Q: The target is a predicted Fe-Mo cluster-binding protein of the NifX family from Sharpea, possibly just one domain of it, and the binder is a 94-residue minibinder. How does the starting design sit on it?

Target: MKIAVPFENENVYSDFGSAKQFKVYNIEDQSIKSTQILDTKGIKFGALAVLLNEHDVKLVLLDEVSKGSASALKTNGIQYEEHVTGNCDSCVKEYLSREE

Starting design: SRELAEIAKDLLEELRENFEVVFVKEARKSKDPEKRREAKRLEREFKRFSKKKKREFRRLEKEDEEDAERRYRRFLRPANAFNVIVFDAIARLQ

Modelled complex:
């Protein structure tokens, strides 16, 4: 499965809808197999959900998201966790440890 | 439901901003007249959709939670179609 995080300078970027990059984590056997940085290229708000879906993202760890963008994520089959802050790699590793 | 109506209005405003301000503004700068014509067509299409949905949101505001939830869910699919249009259009402009 793939997890994405709004990304800026190794940290979770605070606003999902205006993020300029996402760090996408390819997860296999509860571990990070690989990562890539995805440039949003000026795509914003709910259209970001379409971009992430095109990259097979199933979960986003994010800080803040508007209700409209959150609805767009759900419409595109993407789950999310709110109020995630700090180093992106640490946030993903913590998530994996909670999920077992 | 006032909460669902506010959520729907916020979603529609984000669609408008993304579509009209980001996409249409950039397409009007395109030197390709076909891209400019397509942007105008899509802008008219979105304005018609938006006007219709704003009228429907007044009903969504007054309905009980179950009926409002059902109406809100029916709005999400066509709203996502415009998100796809915006995504495709921005990708083609780059």
């Amino acid at each position: 499965m793939k997890i994405a995080v709004p990304f800026e300078n190794e940290n979770v970027y605070s606003d999902f809808g205006s993020a300029k990059q996402f760090k996408v984590y390819n997860i296999e056997d509860q571990s990070i197999k690989s990562t890539q940085i995805l440039d949003t290229k000026g795509i914003k708000f709910g259209a970001l959900a379409v971009l992430l879906n095109e990259h097979d993202v199933k979960l986003v760890l994010l800080d803040e998201v508007s209700k409209g963008s959150a609805s767009a994520l759900k419409t595109n089959g993407i789950q999310y966790e709110e109020h995630v802050t700090g180093n992106c790699d640490s946030c993903v590793k913590e998530y994996l440890s909670r999920e077992e | 439901s006032r909460e669902l109506a506010e959520i729907a209005k916020d979603l529609l405003e984000e669609l408008r901003e993304n579509f009209e301000v980001v996409f249409v503004k950039e397409a009007r700068k395109s030197k390709d007249p076909e891209k400019r014509r397509e942007a105008k067509r899509l802008e008219r299409e979105f304005k018609r959709f938006s006007k219709k949905k704003k009228r429907e949101f007044r009903r969504l505001e007054k309905e009980d939670e179950e009926d409002a939830e059902r109406r809100y869910r029916r709005f999400l699919r066509p709203a996502n179609a415009f998100n796809v249009i915006v995504f495709d259009a921005i990708a083609r402009l780059q």

A: The structures and binding effects here are all computed rather than measured, so they may be mistaken. The binder leans on the target with helices 1 and 3. Helix 1 meets the target's loop residues K44 and F45 and the stretch from S66 to S69. Helix 3 covers the target's I43, its helical surface from G46 to E54, and its S71, T75 and N76. At the binder's tail, Q94 reaches target K41.

Q: The first step is N18Y+F87Y. What do those binder residues touch, and what happens?

A: N18, in helix 1, rests against target K44 and hydrogen-bonds to its backbone. F87, in helix 3, lies against target I43, V50, L51 and E54. The pair is predicted to be strongly deleterious, and no reliable bound arrangement emerges. Either tyrosine could be responsible, so the starting design remains the parent, the best design so far, on which the next step builds.

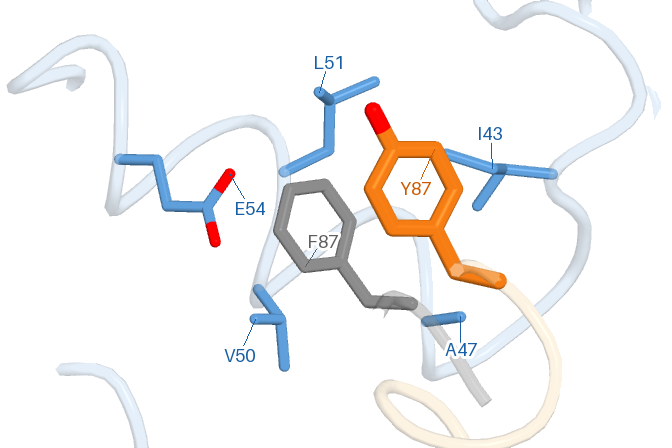
F87Y is shown by target I43, A47, V50, L51 and E54, with the old side chain gray, the new one orange and target residues blue. Only one of the repeated predictions is pictured each time, with dashes for its possible hydrogen bonds; the text goes by what most predictions agree on, which may be fewer bonds.

Q: What about E17F?

A: E17, in helix 1, touches target F45. The mutation is predicted to be neutral and is not kept. The phenylalanine contacts both K44 and F45 of the target, but an aromatic ring here apparently offers no net advantage over glutamate.

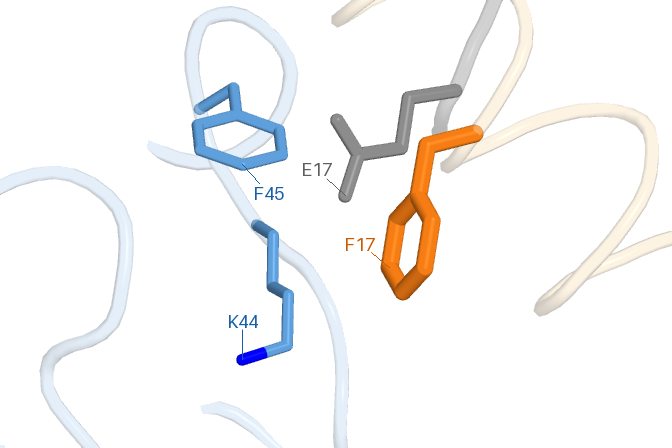
E17F is shown beside target K44 and F45.

Q: How does E14G fare?

A: E14, also in helix 1, lies against target F45 and hydrogen-bonds to target S66 and S69. Glycine is predicted to be highly deleterious, leaving the binder's placement uncertain. It has no side chain to reach the serines and may also loosen the helix.

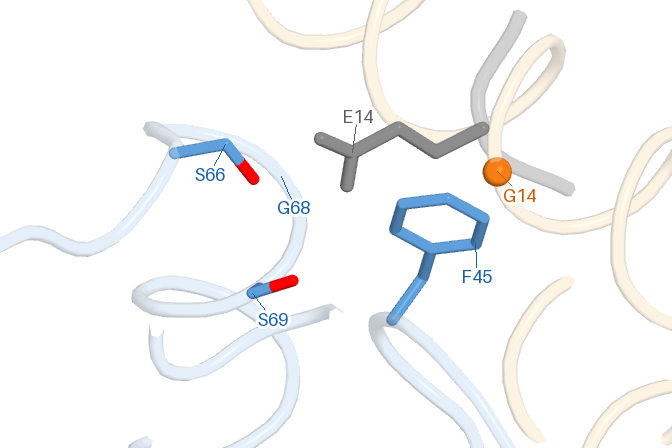
E14G is shown with target F45, S66, G68 and S69.

Q: And A79G?

A: A79 sits in helix 3 and has no consistent contact with the target. The change is predicted to be strongly deleterious, with no dependable model of the complex. Contacts do not explain this. Alanine favors a helix much more than glycine does, so it may steady the segment carrying the binder's N80 and N83.

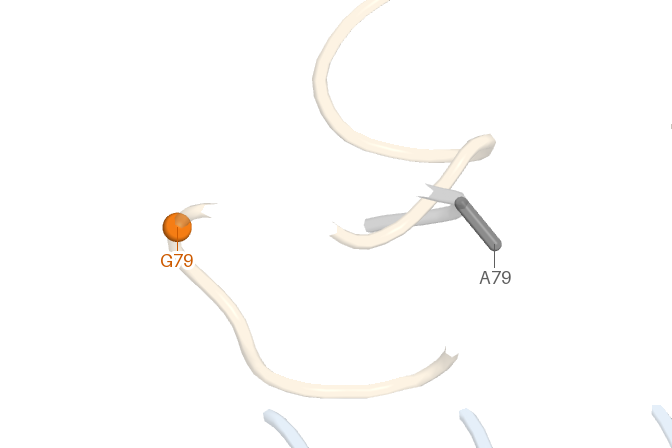
A79G is overlaid on the parent's pose, with no target residue near enough to draw.

Q: What comes of I7E+N80T?

A: I7, in helix 1, touches target K67, while N80, in helix 3, meets target T75 and hydrogen-bonds to target N76. Together the mutations are predicted to be severely deleterious, and the binding geometry is unresolved. Threonine may be too short to keep the hydrogen bond, or a charge may not suit position 7. This step cannot separate the two.

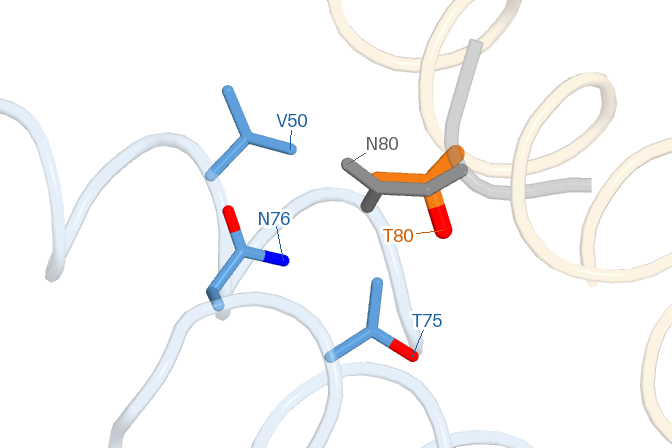
N80T is shown near target V50, T75 and N76.

Q: What does N18G do?

A: The parent's N18 makes the hydrogen bond to the backbone of target K44. Glycine is predicted to be strongly deleterious, and the binder has no trustworthy position on the target. This single mutation shows that the site matters, probably because asparagine holds on to the target loop, though glycine could also weaken helix 1.

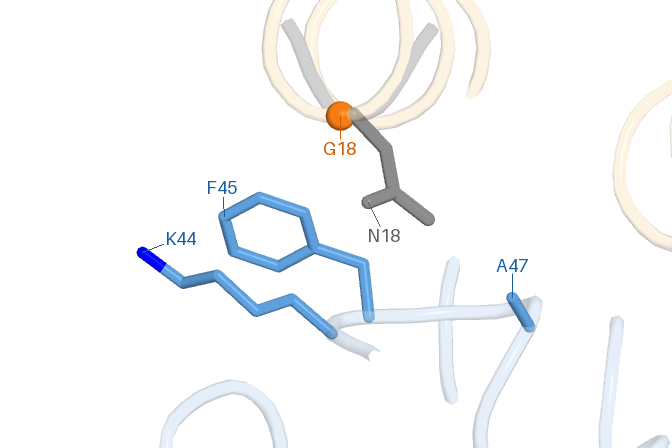
N18G is overlaid on the parent's pose beside target K44, F45 and A47.

Q: How about L11K?

A: L11, in helix 1, covers target G68. The prediction is a large deleterious effect, with no well-defined complex. A target glycine leaves the backbone open to close packing, and a charged lysine tip may be poorly accommodated against that surface.

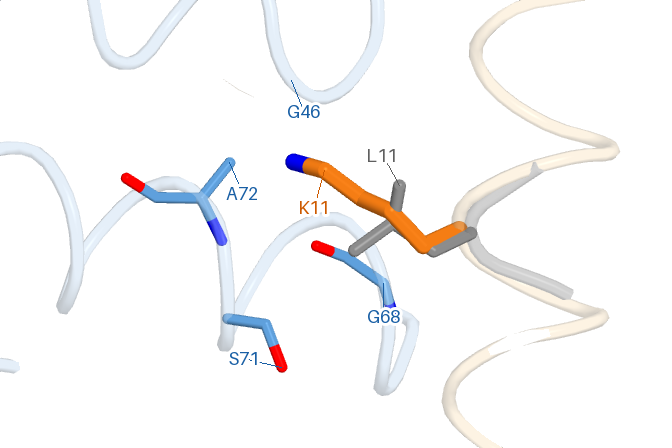
L11K is overlaid on the parent's pose with target G46, G68, S71 and A72.

Q: What happens with F87Y alone?

A: F87 occupies the patch formed by target I43, V50, L51 and E54. Tyrosine is predicted to be beneficial, and this variant becomes the parent. Y87 touches the same residues, so the contacts leave the gain unexplained. The ring may preserve the nonpolar packing while the hydroxyl suits the polar edge near E54, although no hydrogen bond is modelled. This also points to N18Y as the damaging half of the first step.

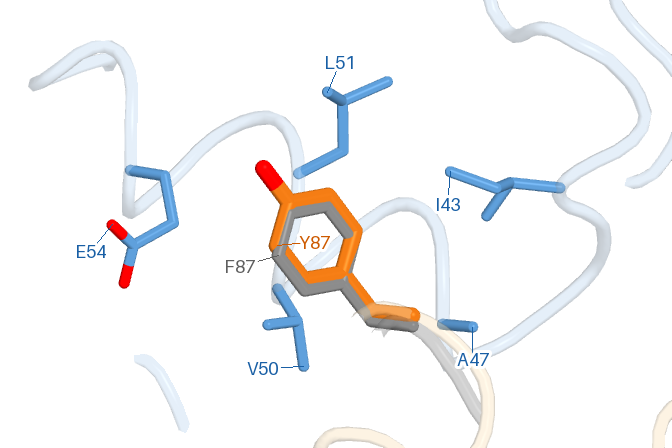
F87Y is shown against target I43, A47, V50, L51 and E54.

Q: With Y87 in place, what does N18H+V84T give?

A: In this parent, N18 bonds to the backbone of target K44 and touches K44 and F45. V84, in helix 3, rests on target V50. The combination is predicted to be highly deleterious, and its interface cannot be placed reliably. Histidine may not reproduce asparagine's bonding geometry, and threonine brings a hydroxyl to a nonpolar contact. Either or both could account for the loss.

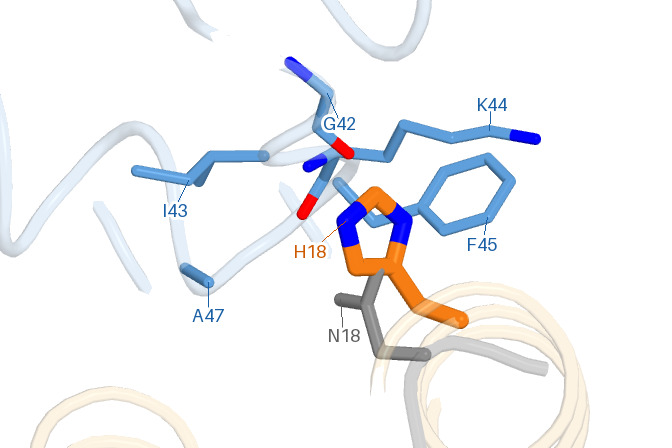
N18H is overlaid on the parent's pose near target G42, I43, K44, F45 and A47.

Q: And E17Y+V84I?

A: E17 now forms a salt bridge with target K44 as well as touching F45, and V84 meets target V50. This step is predicted to be neutral, so the parent is unchanged. Y17 lies against K44 and F45, and I84 keeps the V50 contact. Elsewhere, binder Q94 gains a hydrogen bond to target K41, while binder V86 loses touch with target A47. These gains and losses may offset each other, and the salt bridge appears replaceable.

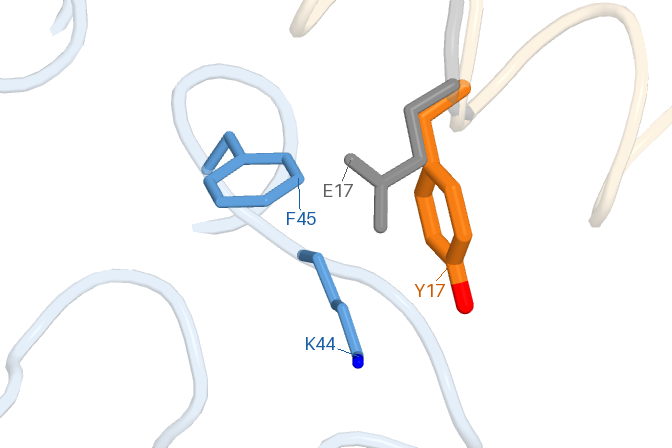
E17Y is shown next to target K44 and F45.

Q: What is the effect of N18E+V22N?

A: N18 holds the backbone of target K44 and touches F45, whereas V22, further along helix 1, has no lasting target contact. The pair is predicted to be strongly deleterious, with no credible docking arrangement. A charged glutamate cannot donate a side-chain hydrogen bond as asparagine can, which may matter here. V22N could also contribute by disturbing the binder's own fold.

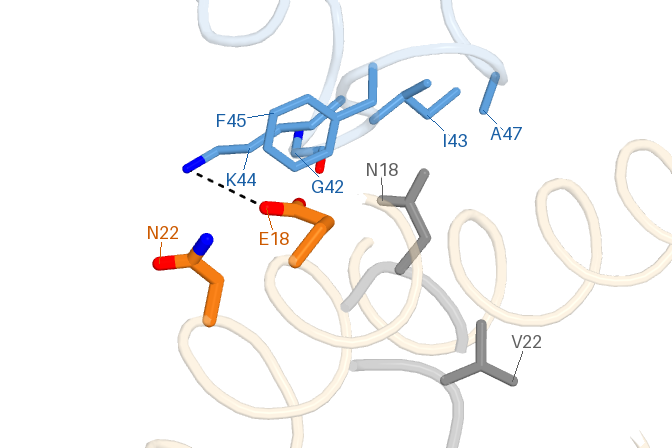
N18E+V22N is shown with target G42, I43, K44, F45 and A47.

Q: How does E6D+L11Y turn out?

A: Both sites are in helix 1, where E6 makes no steady contact with the target and L11 lies over target G68. These mutations are predicted to be beneficial, and both join F87Y in the new parent. D6 still has no steady contact, and Y11 stays on G68. A flat ring may fit well over glycine, which would agree with leucine being accepted and lysine disfavored. Neither mutation appears alone, however, so the credit belongs to the pair.

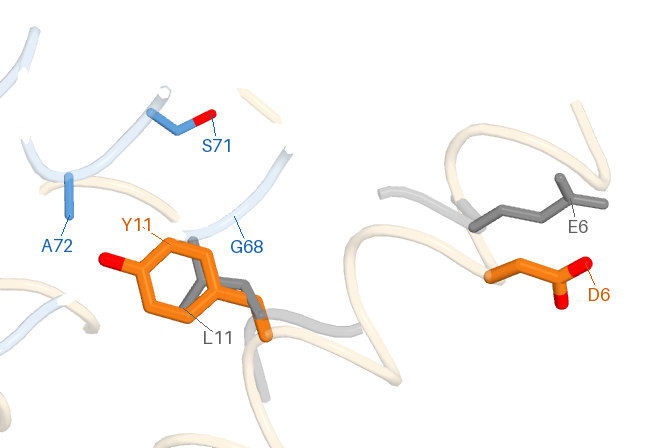
E6D+L11Y is shown with target G68, S71 and A72.

Q: From that parent, what about I7T+I90M?

A: I7 touches target K67, and I90, in helix 3, touches target I43. The predicted effect is neutral, and neither mutation is carried forward. T7 keeps the K67 contact, while M90 reaches target G42 as well as I43. Both sites seem to allow some variation among uncharged side chains, unless opposing effects cancel.

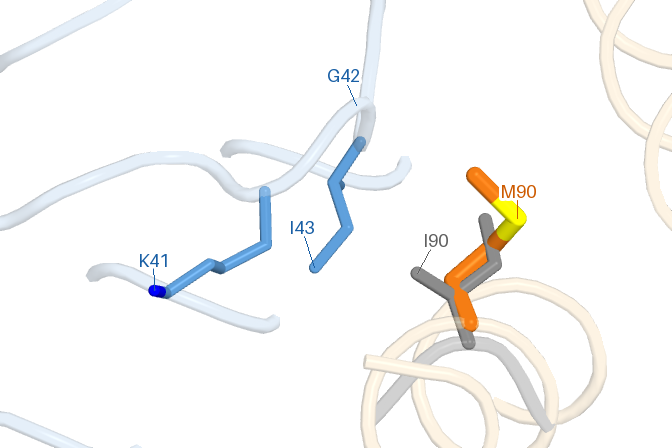
I90M is shown beside target K41, G42 and I43.

Q: What follows from N83L?

A: N83, in helix 3, nestles against target G46 and A47 and hydrogen-bonds to the A47 backbone. Leucine is predicted to be severely deleterious, and no convincing complex results. It is similar in size to asparagine but its side chain cannot hydrogen-bond, so it probably leaves a target backbone group covered and without a partner.

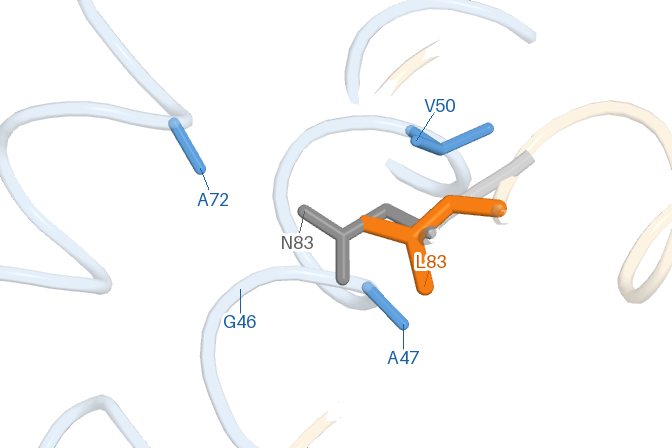
N83L is shown among target G46, A47, V50 and A72.

Q: And N18F?

A: N18 still touches target K44 and bonds to its backbone. Phenylalanine is predicted to be strongly deleterious, with the binding mode left in doubt. Since both tiny glycine and large aromatics fare badly here, the likely requirement is asparagine's particular reach and hydrogen bonding.

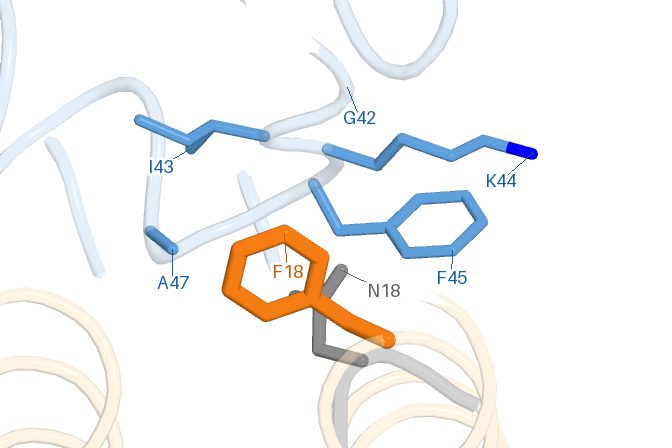
N18F is overlaid on the parent's pose by target G42, I43, K44, F45 and A47.

Q: What does I7K+E14R do?

A: I7 rests on target K67, and E14 touches target F45 and hydrogen-bonds to target S66. The double mutation is predicted to be highly deleterious and gives no reliable interface, so the parent stays. Lysine may be repelled by K67, and arginine may be unable to take glutamate's place as a hydrogen-bond acceptor. The latter would fit the E14G result, but neither mutation is isolated here.

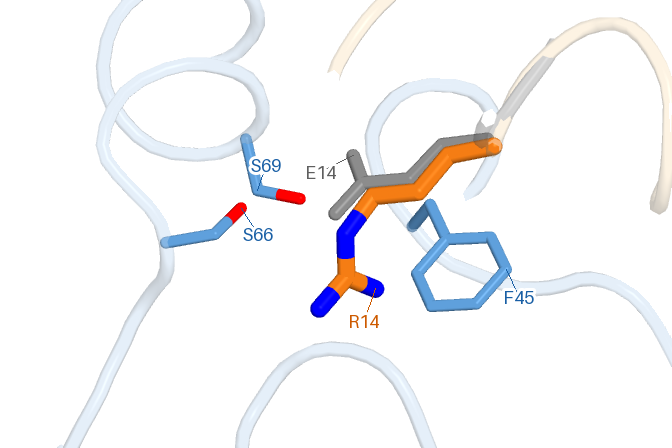
E14R is overlaid on the parent's pose with target F45, S66 and S69.

Q: Which design is best overall?

A: It is the one carrying E6D+L11Y+F87Y. It is predicted to be far better than the start, with a confidently modelled interface over much the same surface.

Final design: SRELADIAKDYLEELRENFEVVFVKEARKSKDPEKRREAKRLEREFKRFSKKKKREFRRLEKEDEEDAERRYRRFLRPANAFNVIVYDAIARLQ

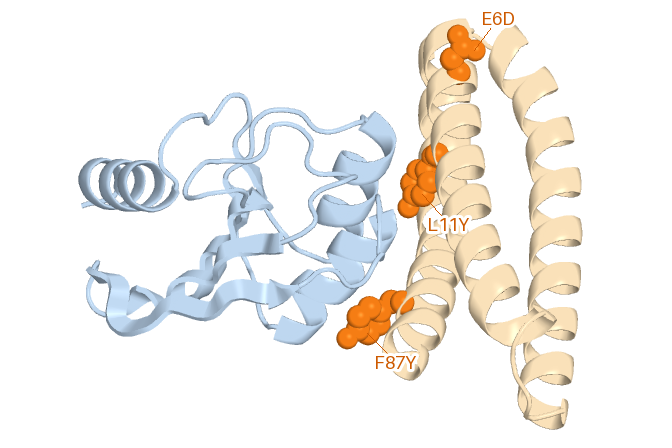
The final complex is shown with the target pale blue, the binder pale orange and the side chains of E6D+L11Y+F87Y as orange spheres.

Q: What does this target want from a binder?

A: The predictions favor well-placed polar side chains combined with aromatic packing. On the binder, that means asparagine at 18 and 83 for the backbone of target K44 and A47, and glutamate at 14 for target S66. Tyrosine is favored at 87, over target I43, V50, L51 and E54. It also appears to suit position 11, over target G68, though that gain comes together with D6. Binder N80, which bonds to target N76, is worth keeping on less direct evidence.

There is more latitude at binder position 17, which accepts aromatics, and apparently for threonine at 7, isoleucine at 84 and methionine at 90, though none of those steps brings a predicted gain. The predictions argue against trading N18 or N83 for hydrophobic bulk, against lysine at 11 and, more tentatively, against either charge at 7. They also disfavor glycine at helical positions 14, 18 and 79, even though A79 has no steady contact with the target.